Interviewer: What are the two sequences?

Designer: The target is anhydro-N-acetylmuramic acid kinase from Clostridia, possibly just one domain of it: MYPQMEILETQNCILRPITLDDVDDLYEYYSKPDVVKFLPIKVHKTPSDTTRFIKSFFINNYERGRIGHYAVLLKNQNKVIGNVGFNNISQNATNGEIGICLNPDFWGNNLAYELTEVLLQYGFNKLNLNYIYAITYNDNIYSKRYLEKLNFTHNNDFVKRFKNLNNKTVKCNKFVLYRNDYTK

The starting binder is a nanobody, numbered sequentially along its chain: EVQLVESGGGLVQAGDSLRLSCTASGRTLYNDVVAWFRQAPGKEREFVSVILQKMRVTDYADSVRGRFSISADSAKNTVYLQMNSLKPEDTAVYYCAVGELTLSFRFGKPEDYDHWGQGTQVTVSS

Interviewer: Where do they meet?

Designer: The site spans the target's strand residues I14, R16 and L73, loop residues including E6, I7, E9 and K75, and helical D21, D22 and K126. The binder approaches with CDR2, CDR3 and framework residues D62 and R65. All structures and outcomes here are model predictions, so experiments might show different effects on binding.

Interviewer: The first step is R56G, in the binder's CDR2. What happens?

Designer: It ranks lower than the parent, the best design so far. R56 forms salt bridges with the target's D21 and D22, despite lying near the positive R16. With glycine, no reliable pose emerges, plausibly because that charge pairing is gone. Arginine stays.

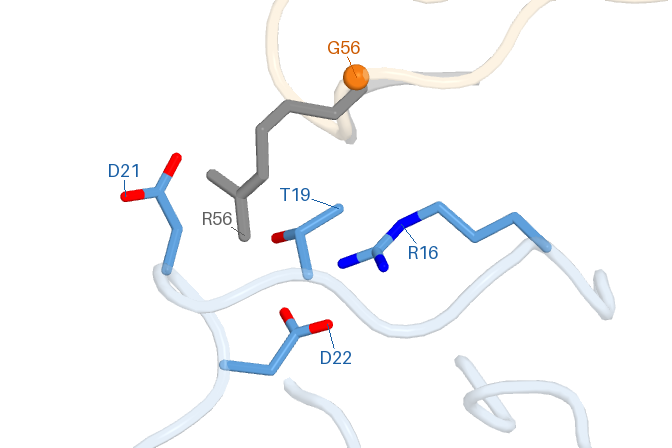
R56G is overlaid on the parent's pose near R16, T19, D21 and D22, with the old side chain gray, the new orange and target residues blue. Only one of the repeated predictions is pictured each time, with dashes for its possible hydrogen bonds; the discussion ignores those that don't recur across predictions.

Interviewer: What about T58L/L101I/R106K?

Designer: This ranks higher and becomes the parent. In CDR2, position 58 only grazes the target's I7 either way. In CDR3, I101 keeps leucine's contact with target K75 but loses I14, while 106 goes from brushing target E9 to sitting near K75, a like charge. Elsewhere, binder F107 gains a backbone hydrogen bond to E9, and R56 loses its bridge to D21. These mixed changes don't single out a helpful edit.

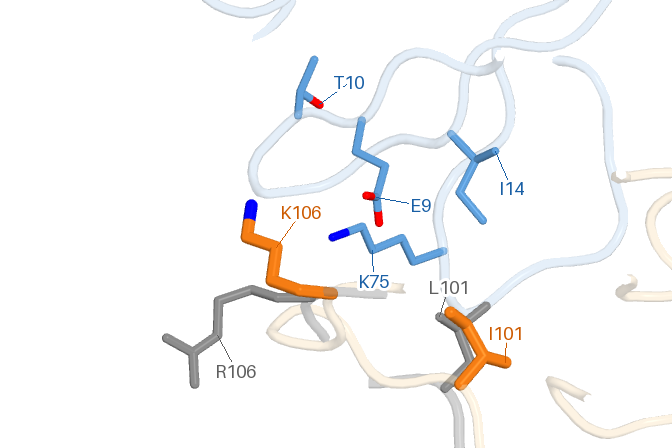
L101I and R106K are shown with target E9, T10, I14 and K75.

Interviewer: And M55F, in CDR2?

Designer: It ranks far lower and is dropped. M55 nestles against the target's I14, L73 and K75, with a backbone hydrogen bond to R16. The variant has no dependable pose. A rigid ring may not fit where flexible methionine does.

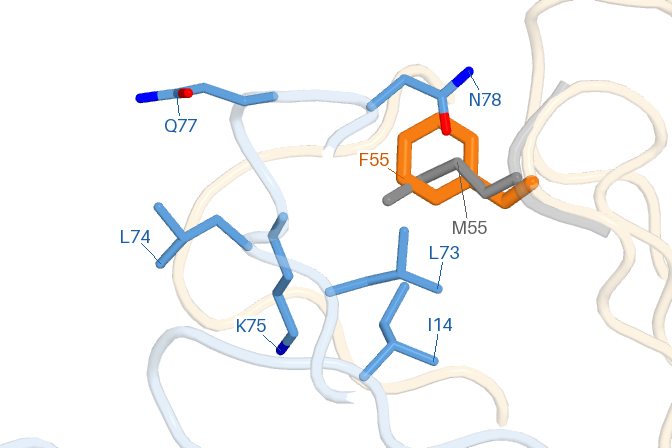
M55F is shown among target I14, L73, L74, K75, Q77 and N78.

Interviewer: How does D59E/L103V fare?

Designer: Far lower, so the parent stands. D59, in CDR2, touches the target's E6 and I7 and hydrogen-bonds to the I7 backbone. L103, in CDR3, makes a backbone hydrogen bond to target K75. The variant can't be placed with confidence. A longer acid might aggravate repulsion from E6, but either edit could be responsible.

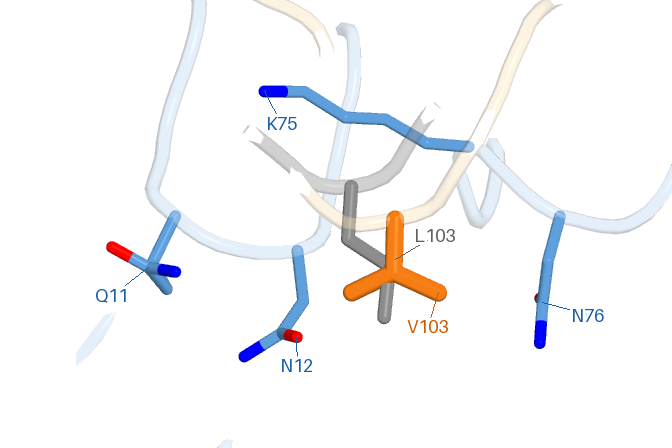
L103V is shown beside target Q11, N12, K75 and N76.

Interviewer: What does F105Y do in CDR3?

Designer: It ranks far lower, and phenylalanine is kept. F105 makes a backbone hydrogen bond to the target's K75, whereas the tyrosine variant finds no convincing pose. That bond doesn't explain the result, though the added hydroxyl may lack room or a polar partner.

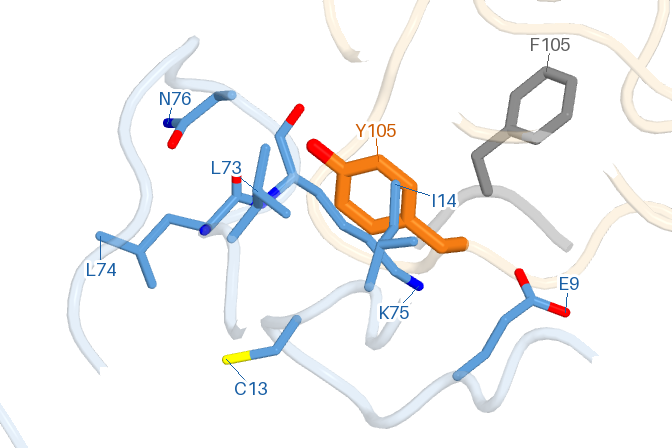
F105Y is overlaid on the parent's pose near target E9, C13, I14, L73, L74, K75 and N76.

Interviewer: And two serines, R56S/D59S?

Designer: The pair ranks far lower and is discarded. In the parent, R56 bridges to the target's D22 and D59 bonds to the I7 backbone; the variant's placement is uncertain. Losing the positive charge would fit the R56G result, but D59S may contribute.

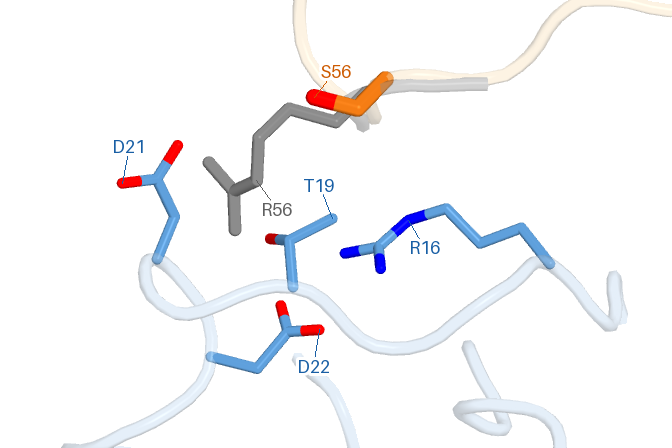
R56S is shown with target R16, T19, D21 and D22.

Interviewer: What comes of F107L, in CDR3?

Designer: It ranks far higher, giving a new parent. Like phenylalanine, leucine rests against the target's E9 and I14 and keeps the backbone hydrogen bond to E9. Binder R56 stops packing against R16. The contacts don't account for so large a gain; perhaps a smaller, flexible hydrophobic group settles more easily here.

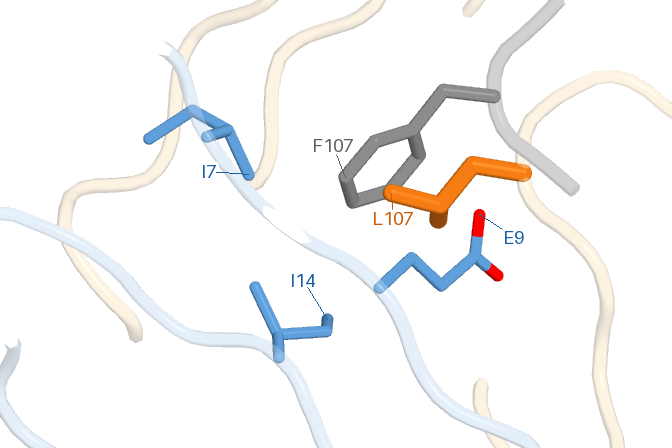
F107L is shown against target I7, E9 and I14.

Interviewer: How about M55W/L103I?

Designer: That ranks far lower and isn't kept. W55 retains the bond to target R16 and the contact with L73, but trades K75 for N78, which binder K54 no longer touches. L103 lies against target N12 and N76 in this parent, while isoleucine reaches only N76. Crowding at 55 would agree with M55F, although the two edits can't be separated.

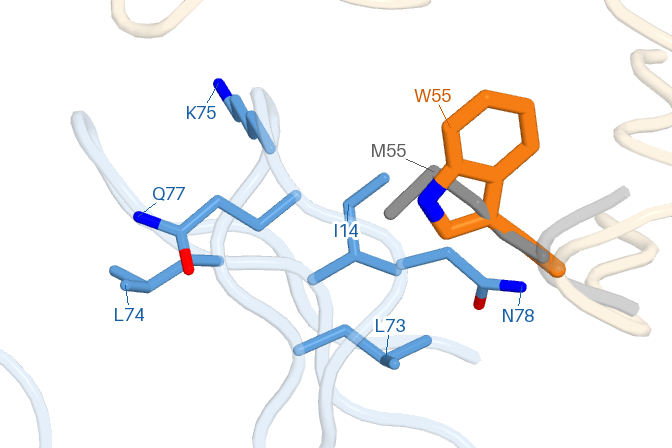
M55W is shown among target I14, L73, L74, K75, Q77 and N78.

Interviewer: And L103S alone?

Designer: It ranks about level, so the parent remains. Leucine's packing against the target's N12 and N76 gives way to faint contacts with Q11, N12, K75 and N76, and binder M55 loses touch with K75. Leucine's bulk seems dispensable on this polar patch.

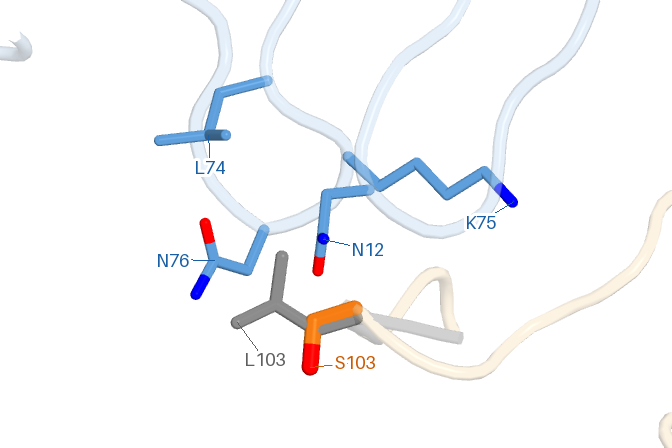
L103S is shown near target N12, L74, K75 and N76.

Interviewer: What about R56K/L103F/L107F?

Designer: Together they rank lower, and none carries forward. K56 bridges to target D21 only, where arginine reaches D22 too. F103 keeps the N12 and N76 contacts and adds a backbone hydrogen bond to K75, while F107 touches the same residues as leucine. Binder D59 regains its bond to I7, and I101 picks up I14. Despite these additions, undoing F107L is a likely cost, and the lost bridge may be another.

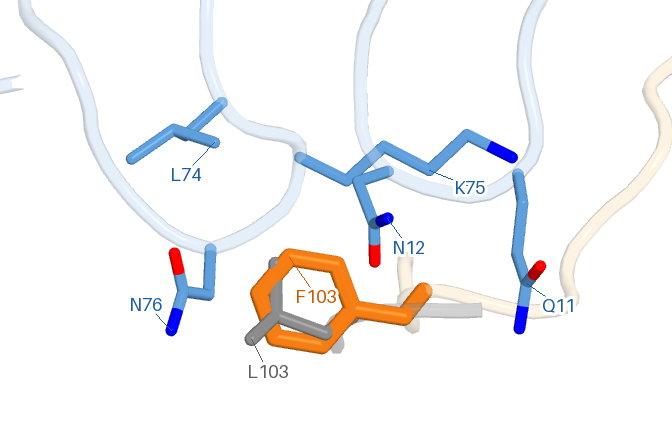
L103F is shown with target Q11, N12, L74, K75 and N76.

Interviewer: How does L52T/L103Y do?

Designer: It ranks far lower, leaving the parent unchanged. L52, in CDR2, only skims the target's I14, and L103 lies on N12 and N76. No trustworthy pose results. Threonine might unsettle CDR2, or tyrosine might be too large, but the contacts can't say.

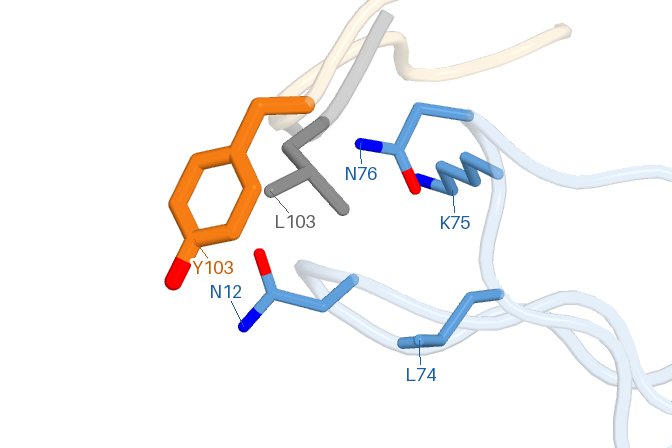
L103Y is overlaid on the parent's pose near target N12, L74, K75 and N76.

Interviewer: And D59G/L103S?

Designer: This ranks higher and takes over as parent. G59 just brushes the target's I7, where aspartate packs, and S103 again gives up leucine's packing for light contacts. Binder R56 regains contact with R16, and R65 now lies near the like-charged target K126. Since L103S alone is neutral, the gain points to D59G, at least alongside serine. Glycine may help by removing an acid near target E6 or by freeing the backbone.

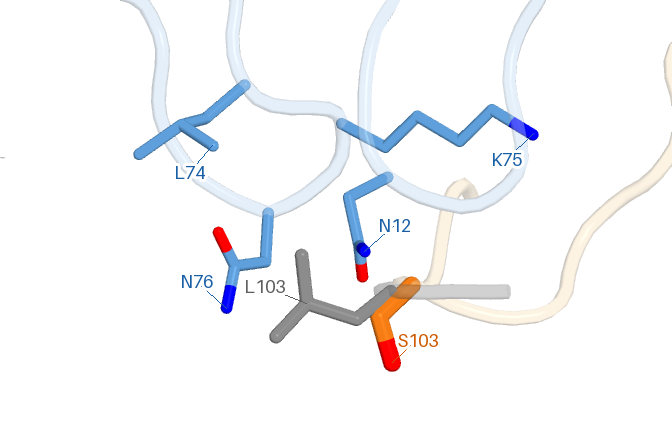
L103S is shown beside target N12, L74, K75 and N76.

Interviewer: What does reverting with I101L do?

Designer: It ranks about the same, and isoleucine stays. Leucine touches the target's I14 as well as K75, but the extra contact brings no evident benefit.

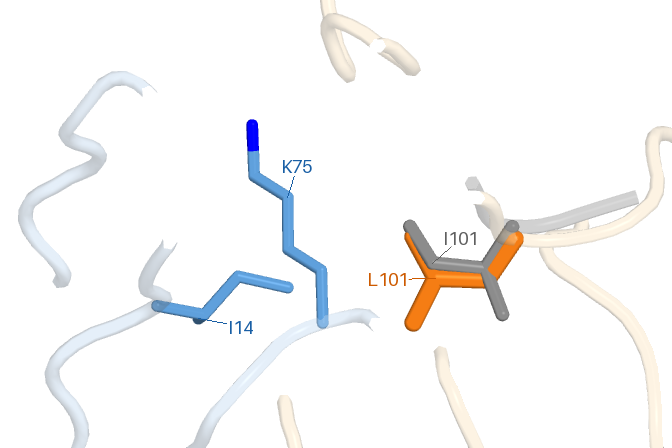
I101L is shown with target I14 and K75.

Interviewer: And I101G?

Designer: It ranks lower and is set aside. Isoleucine leans on the target's K75, whereas glycine scarcely reaches K75 or N76. Together with the leucine result, this suggests that 101 needs some hydrophobic bulk, perhaps against the lysine's carbon chain.

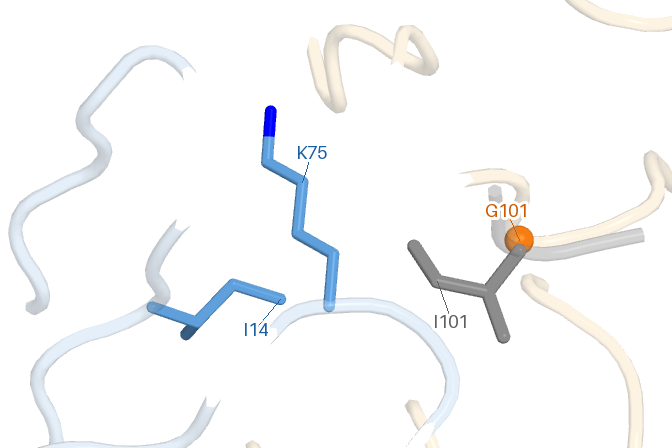
I101G is shown near target I14 and K75.

Interviewer: What happens with V57I/S103G/L107I?

Designer: The trio ranks far lower, so the parent holds. V57, in CDR2, sits against the target's I7, I14 and R16, L107 against E9 and I14, and S103 makes only light contact. The variant lacks a credible pose. Isoleucines might crowd I14, or glycine might loosen CDR3; no edit is isolated.

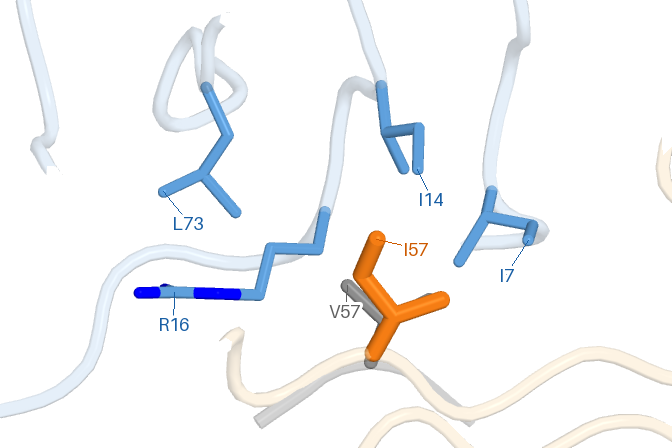
V57I is overlaid on the parent's pose near target I7, I14, R16 and L73.

Interviewer: Which design is best overall?

Designer: The one carrying T58L/D59G/L101I/L103S/R106K/F107L. It ranks far higher than the start, with a confidently predicted interface: EVQLVESGGGLVQAGDSLRLSCTASGRTLYNDVVAWFRQAPGKEREFVSVILQKMRVLGYADSVRGRFSISADSAKNTVYLQMNSLKPEDTAVYYCAVGEITSSFKLGKPEDYDHWGQGTQVTVSS

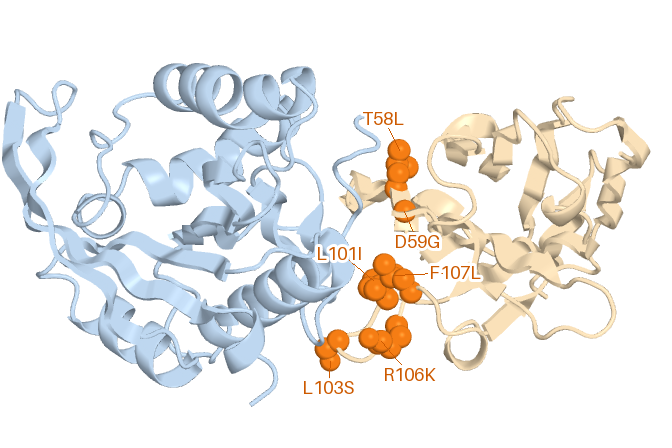
The final complex shows the target in pale blue, the binder in pale orange and side chains changed from the start as orange spheres.

Interviewer: So what does this target want from a binder?

Designer: The predictions favor moderately sized hydrophobic side chains around the target's I7, I14, L73 and K75: binder M55, V57, L107, and isoleucine or leucine at 101. Backbone hydrogen bonds tie binder 55 to R16, 105 to K75 and 107 to E9. They also favor R56 facing the target's D21 and D22, and glycine at 59 with serine tolerated at 103. Binder D62 and R65 pair with target K126 and E6, though neither is varied. The predictions argue against rings at 55 and 107, tyrosine in place of F105, and stripping the side chain from 56 or 101.